The target is the SUEL-type lectin domain-containing protein from Percomorphaceae.

Target sequence: RSVACEQSFVNLQCGQVIFVHGADYGRHDPTTCSYGRPASQIQNVQCSSPTHKVAQSCDGKSSCAVKASNSVFGDPCVGTYKYLEVAYSCRCM

Starting binder sequence: QLFNLSSAKQKLYAPAFNEGEKRLKEAKEKHGGESEKVMTEAIDITAEIFNSHLAKNPQITDKKEFAKVLSAYLDIYLRKLLQ

Predicted structure:
Amino acid sequence: RSVACEQSFVNLQCGQVIFVHGADYGRHDPTTCSYGRPASQIQNVQCSSPTHKVAQSCDGKSSCAVKASNSVFGDPCVGTYKYLEVAYSCRCM
Amino acid sequence: QLFNLSSAKQKLYAPAFNEGEKRLKEAKEKHGGESEKVMTEAIDITAEIFNSHLAKNPQITDKKEFAKVLSAYLDIYLRKLLQ
Repeated sequence: RSVACEQSFVNLQCGQVIFVHGADYGRHDPTTCSYGRPASQIQNVQCSSPTHKVAQSCDGKSSCAVKASNSVFGDPCVGTYKYLEVAYSCRCM
Repeated sequence: QLFNLSSAKQKLYAPAFNEGEKRLKEAKEKHGGESEKVMTEAIDITAEIFNSHLAKNPQITDKKEFAKVLSAYLDIYLRKLLQ
């Protein structure tokens, strides 16, 4: 599992092949990516946007970087500080 | 998708885009270019613009489209502004 706060990159690295099991751009808890944030930006924990875009960018590669941003994923909840969660596995040597 | 808007939709949303650019520039000046403080304020700025323009402009009927386009536009603008 990899997490990137809004405006950061998730960086996936495998010896051979990345396989993305799932990804979500949103917020499901008040403590992940919460440092220095006003309570109003982290209180909506029902912010979900499941996405295939990480798999589309990363599957079959040995490395990839995806930016956790509204311009990549759309904004599922305006006014909430979001993060990208990626579940993936590697076929390493 | 976000940048495939018709000319009419671009004109419809332009006041929100222009206000966002102005307020983001002001935020950068206010915080002396400190990226984390500007990015934190940008989330509130985007929400304020989103809600106020929905309330005052009944021609904005596609709330989801407006949210996606406004948030994406300001995200891209903010990135350029903070480089």

Both the way each design sits on the target and how well it binds are outputs of a structure prediction model here; no assay has measured either.

Step 1: F50->Y

Can you please tell me, is the F50->Y variant better, worse, or the same as the starting design for binding the target? The binder's F50 sits on its second helix, where its ring packs against the target's V78.

Prediction: Better. The replacement is kept, and this becomes the best design so far. Y50 still packs on V78, and no new contact appears. Tyrosine keeps the aromatic ring and adds a polar hydroxyl, which may suit a partly exposed spot, but the contacts alone don't explain the gain.

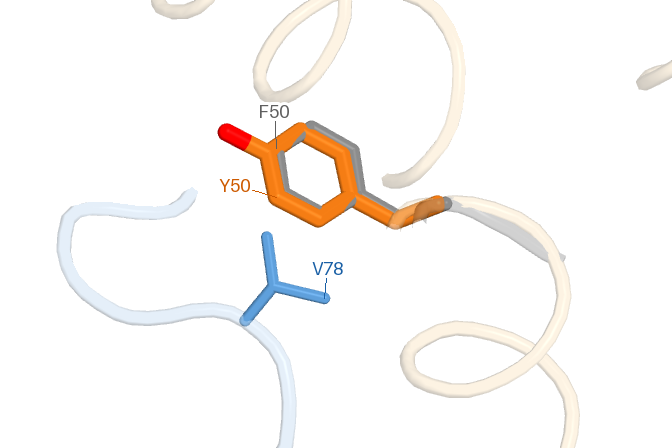
Close-up of F50->Y beside the target's V78, with the old side chain in gray, the new one in orange and the target in blue. Throughout, dashed lines are the polar contacts of just the one model drawn; only those that persist from model to model count as bonds in the text.

Step 2: K68->Y/A72->E

If the binder carried K68->Y/A72->E, would its binding to the target get stronger? Both residues lie on the third helix. K68 only grazes the target's G74, while the small A72 packs on the target's S71.

Prediction: No, it would weaken instead, and by a large margin. The best design so far stays as it was. Y68 now packs on G74 and E72 still touches S71, yet neighbors lose ground: the binder's D75 gives up its hydrogen bond to the backbone of S71, and both D75 and I76 stop packing on that residue. The larger side chains may be crowding the helix out of place, though the pair can't show which one matters more.

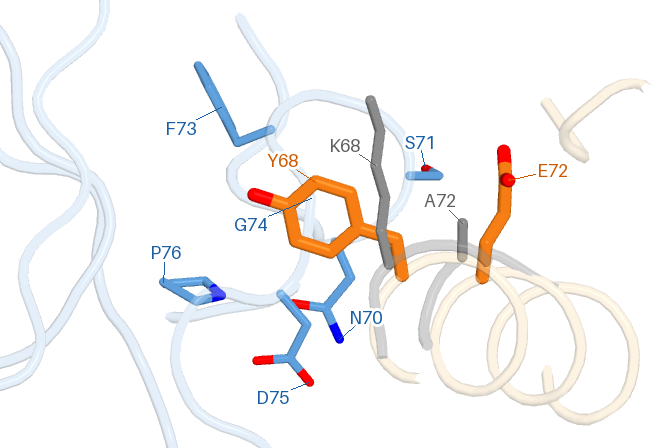
Close-up of K68->Y/A72->E, with the target's N70, S71, F73, G74, D75 and P76 drawn.

Step 3: D75->S

Real talk, is D75->S bad news for binding? The binder's D75, on the third helix, hydrogen-bonds to the target's Q7 and S71, bonds to the backbone of S71 as well, and packs against it.

Prediction: Yes, binding suffers, and badly. The replacement is dropped. The model can't place this variant reliably, so no new contacts can be read for S75. Serine is shorter and carries no charge, so it probably can't replace the acid's several hydrogen bonds.

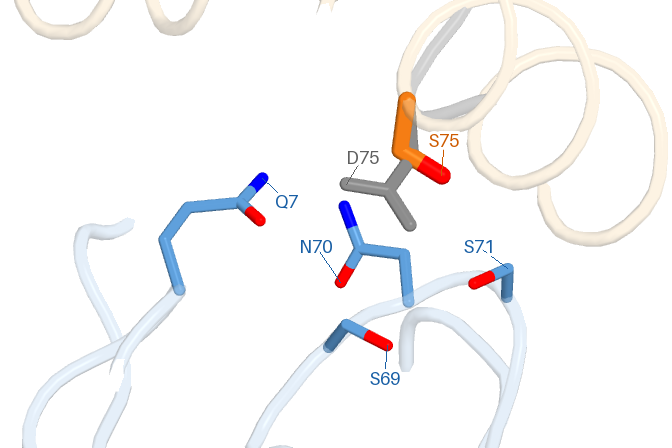
Close-up of D75->S, the variant laid onto the earlier design's pose, with the target's Q7, S69, N70 and S71 drawn.

Step 4: A47->P

Categorise A47->P: affinity-enhancing, affinity-reducing, or affinity-neutral. The binder's A47 is in the second helix, its small side chain resting on the target's V78.

Prediction: Affinity-reducing, strongly so. The best design so far is unchanged. The model finds no dependable arrangement for P47 at the interface. Proline tends to disrupt a helix, and a disturbed second helix would likely upset the residues on either side too.

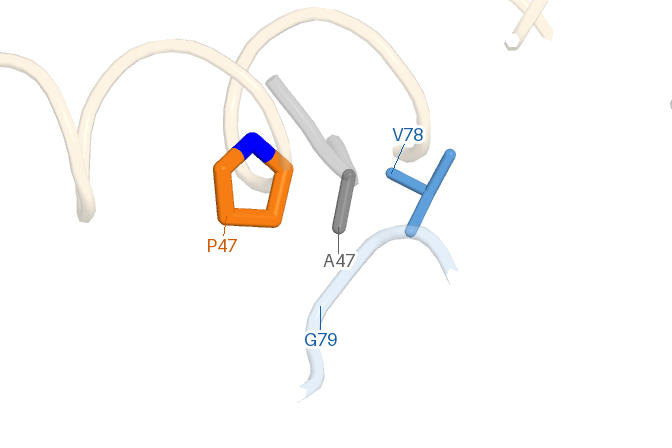
Close-up of A47->P, with the target's V78 and G79 drawn.

Step 5: I43->Y

Can you please tell me, is the I43->Y variant better, worse, or the same as the best design so far for binding the target? The binder's I43, on the second helix, packs its greasy side chain on the target's Q41, G79 and Y81.

Prediction: Worse, by a wide margin, so I43 stays. This is a useful surprise, because Y43 touches more than before: it keeps all three neighbors, adds E6 and T80, and hydrogen-bonds to E6. Elsewhere, the binder's T46 now packs on V78, and its K68 packs on G74 but comes near the target's K53, another positive charge. The cost is that T40 loses its hydrogen bond to R37, and the binder's D75 loses its bonds to S71. The bulkier ring may shift the helices enough to break those bonds.

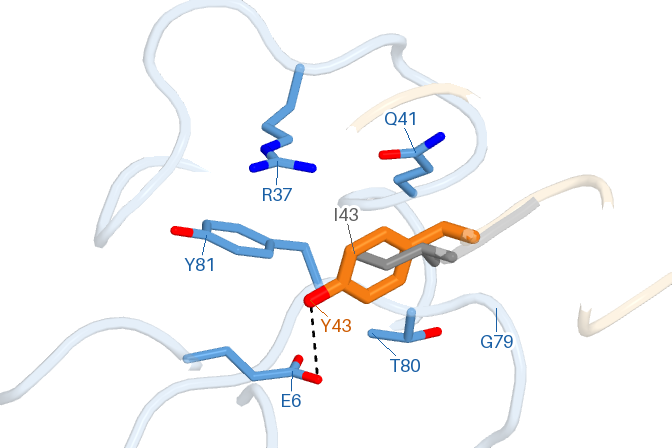
Close-up of I43->Y, with the target's E6, R37, Q41, G79, T80 and Y81 drawn.

Step 6: T40->D

If the binder carried T40->D, would its binding to the target get stronger? The binder's T40, on the second helix, hydrogen-bonds to the target's R37 and packs on P38, while its backbone hydrogen-bonds to Q41.

Prediction: No, it would weaken instead, though less drastically than in the step before. The best design so far keeps T40. D40 does gain a salt bridge with R37, as opposite charges should, and packs against it. But the contact with P38 and the backbone bond to Q41 both disappear, and that loss probably outweighs the new charge pair.

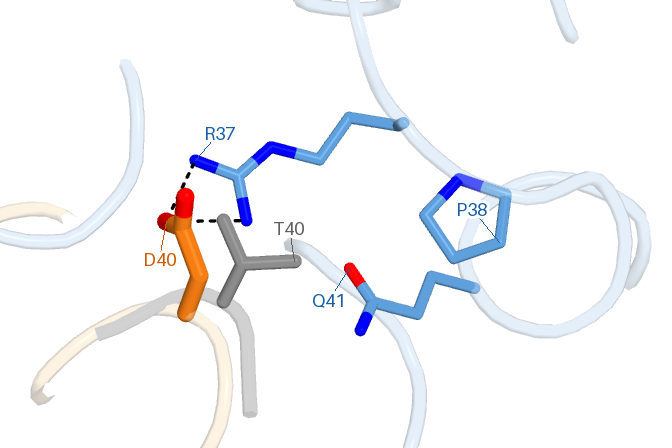
Close-up of T40->D, with the target's R37, P38 and Q41 drawn.

Step 7: A47->P/A67->G

Real talk, is A47->P/A67->G bad news for binding? A47 packs on the target's V78 from the second helix. A67, on the third, makes only slight contact with the target's D75 and V78.

Prediction: Yes, binding suffers greatly, and neither replacement is carried forward. No trustworthy placement emerges for either new residue. Proline at 47 has already been predicted to do heavy damage alone, so it may account for much of this, but the pair says nothing clear about G67.

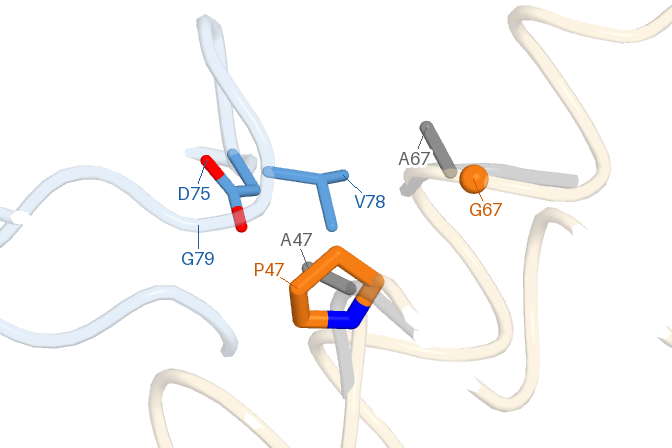
Close-up of A47->P/A67->G, with the target's D75, V78 and G79 drawn.

Step 8: A47->F/I76->V

Categorise A47->F/I76->V: affinity-enhancing, affinity-reducing, or affinity-neutral. A47 again rests on the target's V78, and I76, on the third helix, packs on the target's S71.

Prediction: Affinity-reducing, by a large margin. The best design so far stands. The modelled complex is too uncertain to give contacts for F47 or V76. Phenylalanine is far larger than alanine and may not fit where A47 lies close to the target, whereas isoleucine to valine is a small trim. Still, the two are not separated here.

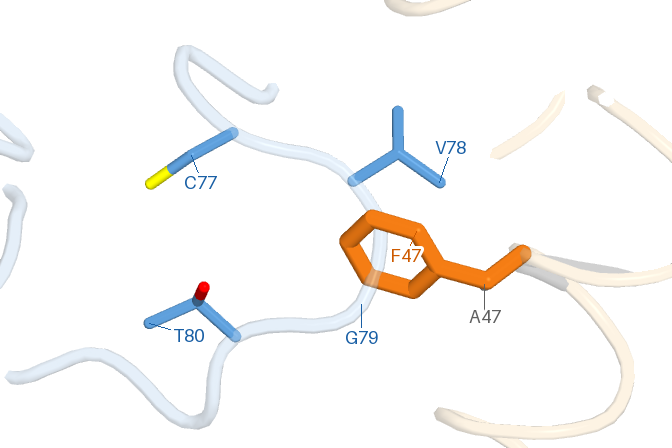
Close-up of A47->F, the variant laid onto the earlier design's pose, with the target's C77, V78, G79 and T80 drawn.

Step 9: E36->D/I43->Y

Can you please tell me, is the E36->D/I43->Y variant better, worse, or the same as the best design so far for binding the target? Both sit on the second helix: E36 forms a salt bridge with the target's R37, and I43 packs on Q41, G79 and Y81.

Prediction: Worse, and far so; both original residues remain. D36 no longer holds a steady contact with the target, perhaps because its side chain is shorter. Y43 again reaches E6 and T80 and bonds to E6, while T40 loses R37 and the binder's D75 loses its bonds to S71. Those losses also appear with I43->Y alone, so the added harm from D36, if any, is unclear.

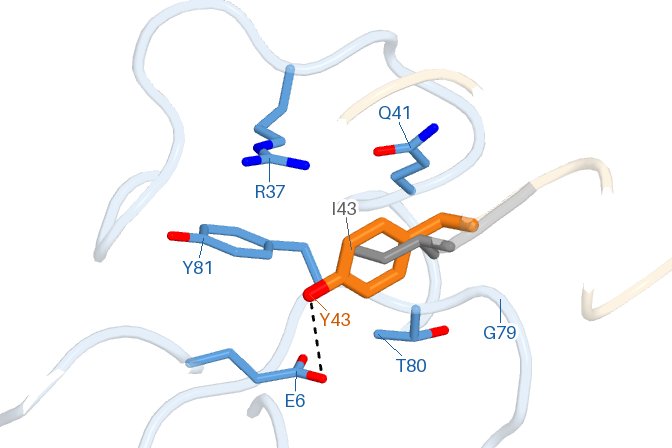
Close-up of I43->Y, with the target's E6, R37, Q41, G79, T80 and Y81 drawn.

Step 10: D75->L

If the binder carried D75->L, would its binding to the target get stronger? The aspartate being replaced is the one that hydrogen-bonds to the target's Q7 and S71, including the backbone of S71.

Prediction: No, it would weaken instead, severely. D75 is retained. The model settles on no reliable pose for L75. Leucine is similar in size to aspartate but can't hydrogen-bond through its side chain, so it likely leaves these polar partners unsatisfied.

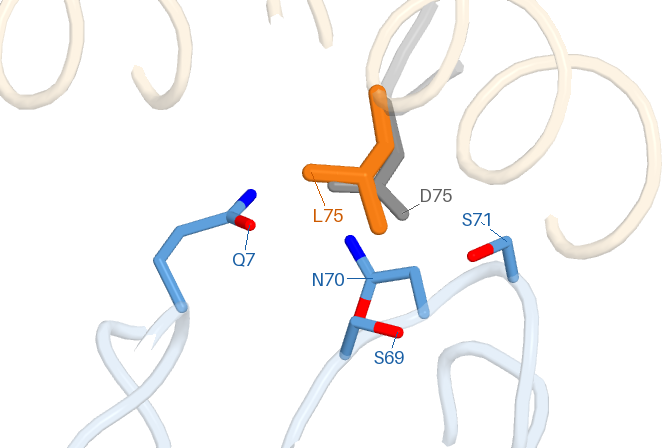
Close-up of D75->L, the variant laid onto the earlier design's pose, with the target's Q7, S69, N70 and S71 drawn.

Step 11: A47->E

Real talk, is A47->E bad news for binding? The alanine here is the small second-helix residue that packs on the target's V78.

Prediction: Yes, binding suffers heavily, and A47 stays in the best design so far. E47 has no contacts that can be read with confidence. A long, charged side chain is a poor match for greasy V78, which is a likely reason for the loss.

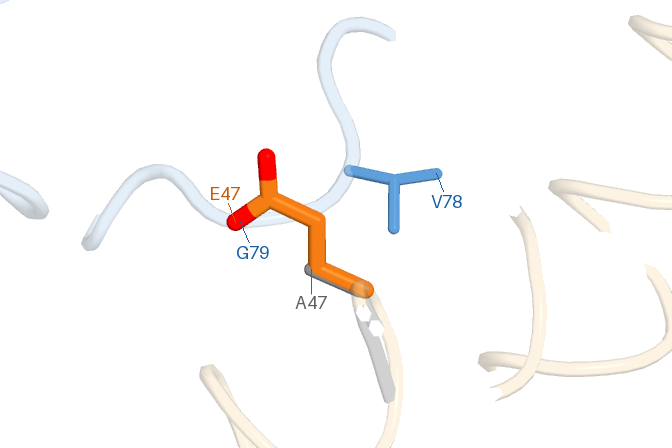
Close-up of A47->E, the variant laid onto the earlier design's pose, with the target's V78 and G79 drawn.

Step 12: M39->F

Categorise M39->F: affinity-enhancing, affinity-reducing, or affinity-neutral. The binder's M39, on the second helix, packs on the target's Q7.

Prediction: Affinity-enhancing. The replacement is kept, giving a new best design so far that carries both Y50 and F39. F39 still packs on Q7 and now also meets E6, R37 and Y81. A broad aromatic ring probably covers this mixed patch better than methionine does.

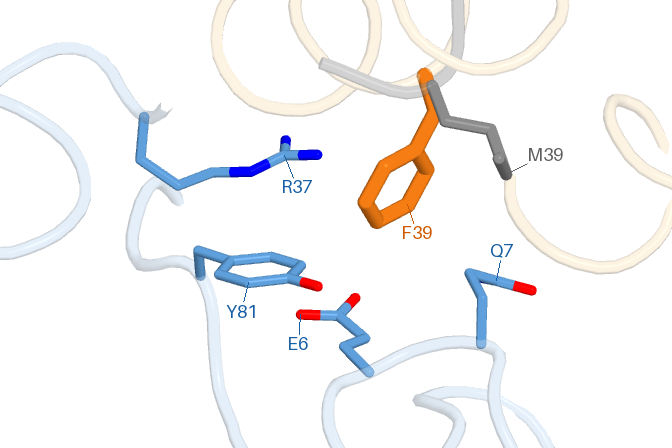
Close-up of M39->F, with the target's E6, Q7, R37 and Y81 drawn.

Step 13: Q1->E/F39->Y

Can you please tell me, is the Q1->E/F39->Y variant better, worse, or the same as the best design so far for binding the target? Q1, in a loop at the binder's start, has no lasting contact with the target. F39 packs on E6, Q7, R37 and Y81.

Prediction: Worse, by a large margin, so Q1 and F39 remain. E1 only brushes the target's S71, while Y39 keeps Q7 and loses the other three. The added hydroxyl may sit poorly in this packing, but the two replacements came together, so the blame can't be assigned firmly.

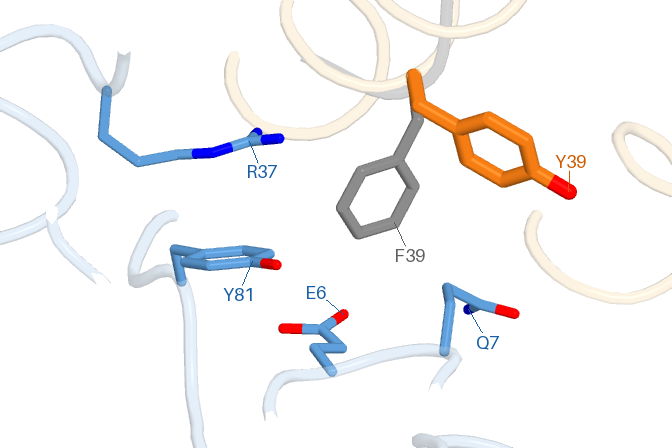
Close-up of F39->Y, with the target's E6, Q7, R37 and Y81 drawn.

Step 14: I43->Q

If the binder carried I43->Q, would its binding to the target get stronger? I43 is the greasy second-helix residue packed on the target's Q41, G79 and Y81.

Prediction: No, it would weaken instead, by a lot. I43 stays once more. Q43 can't be placed dependably, so its contacts are unknown. Glutamine is polar, and probably gives up the greasy packing that isoleucine supplies.

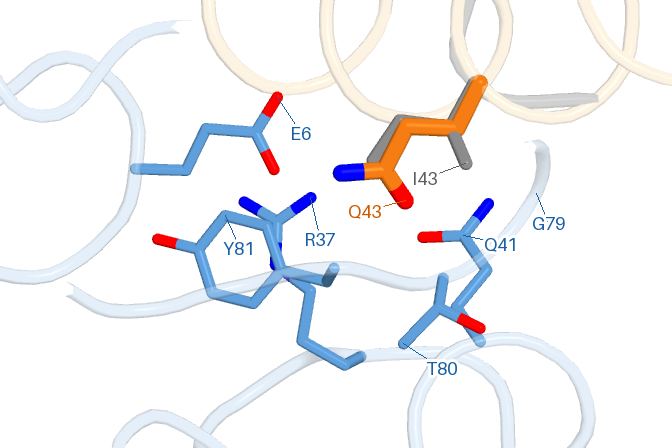
Close-up of I43->Q, the variant laid onto the earlier design's pose, with the target's E6, R37, Q41, G79, T80 and Y81 drawn.

Step 15: D75->E/R79->E

Real talk, is D75->E/R79->E bad news for binding? Both are on the third helix. D75 makes its hydrogen bonds to the target's Q7 and S71. R79 hydrogen-bonds to S71 but sits near K67, which is also positive.

Prediction: No, good news: binding rises. Both replacements are kept, and this is the new best design so far. E75 keeps the bonds to Q7 and S71, adds one to the backbone of N70, and packs on S69 and N70, despite lying near the negative E6. E79 forms a salt bridge with K67, turning a likely repulsion into an attraction. Both changes look helpful, but their shares can't be separated.

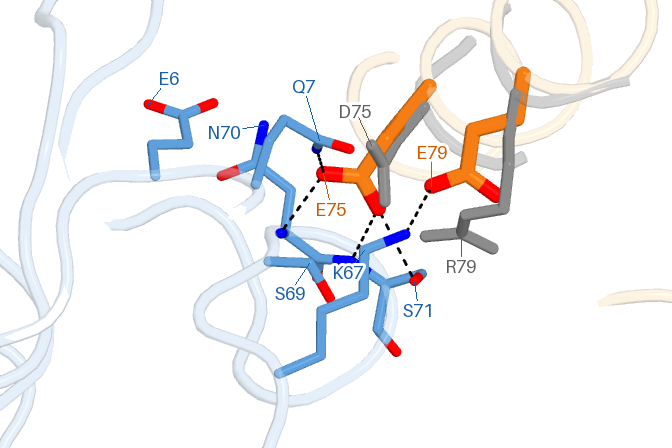
Close-up of D75->E/R79->E, with the target's E6, Q7, K67, S69, N70 and S71 drawn.

Step 16: A67->G

Categorise A67->G: affinity-enhancing, affinity-reducing, or affinity-neutral. The binder's A67, on the third helix, lightly touches the target's D75 and V78.

Prediction: Affinity-neutral. The best design so far keeps A67. G67 has the same light contacts, so removing one small methyl group seems to matter little here.

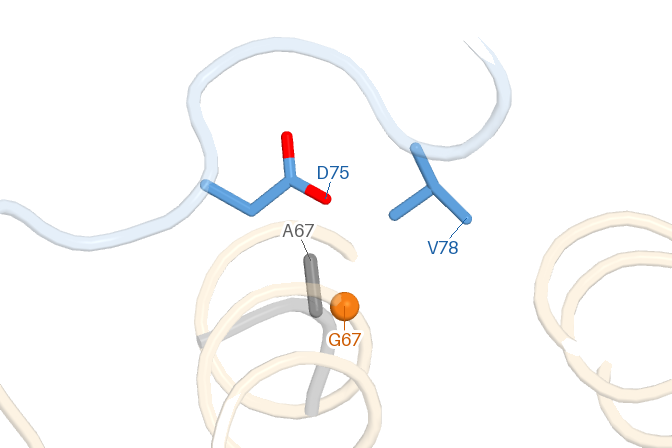
Close-up of A67->G, with the target's D75 and V78 drawn.

The best design overall is therefore the one from step 15, carrying F50->Y, M39->F, D75->E and R79->E. It is predicted to bind far better than the starting design.

Final binder sequence: QLFNLSSAKQKLYAPAFNEGEKRLKEAKEKHGGESEKVFTEAIDITAEIYNSHLAKNPQITDKKEFAKVLSAYLEIYLEKLLQ

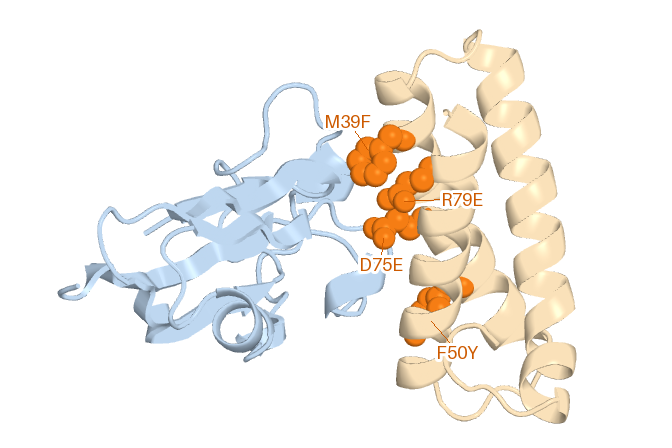
The whole final complex, with the target in pale blue, the binder in pale orange and the side chains that differ from the start as orange spheres.

What does this target want from a binder?

The predictions favor two helices that divide the work. On the second, position 43 calls for a greasy side chain of isoleucine's size against the target's Q41, G79 and Y81; both tyrosine and glutamine are predicted to cost a lot. Position 47 favors small alanine beside V78. Proline and glutamate each fare badly there alone, and phenylalanine does so alongside a second change. Position 39 favors phenylalanine over E6, Q7 and Y81, with tyrosine doubtful because it was tried only in a pair. Position 50 favors tyrosine on V78, and position 40 favors threonine, which serves R37, P38 and Q41 together.

On the third helix, position 75 needs an acid that can hydrogen-bond to Q7 and S71: serine and leucine fail in the predictions, and glutamate looks at least as good as aspartate, though it arrived with E79. At position 79, a negative charge suits the target's K67. Bulk at 68 and 72 together is best avoided, while position 67 tolerates glycine.

The broader lesson is that more contacts do not guarantee a better prediction. Y43 and D40 both gain an attractive partner, yet both designs lose established contacts and are predicted to bind worse.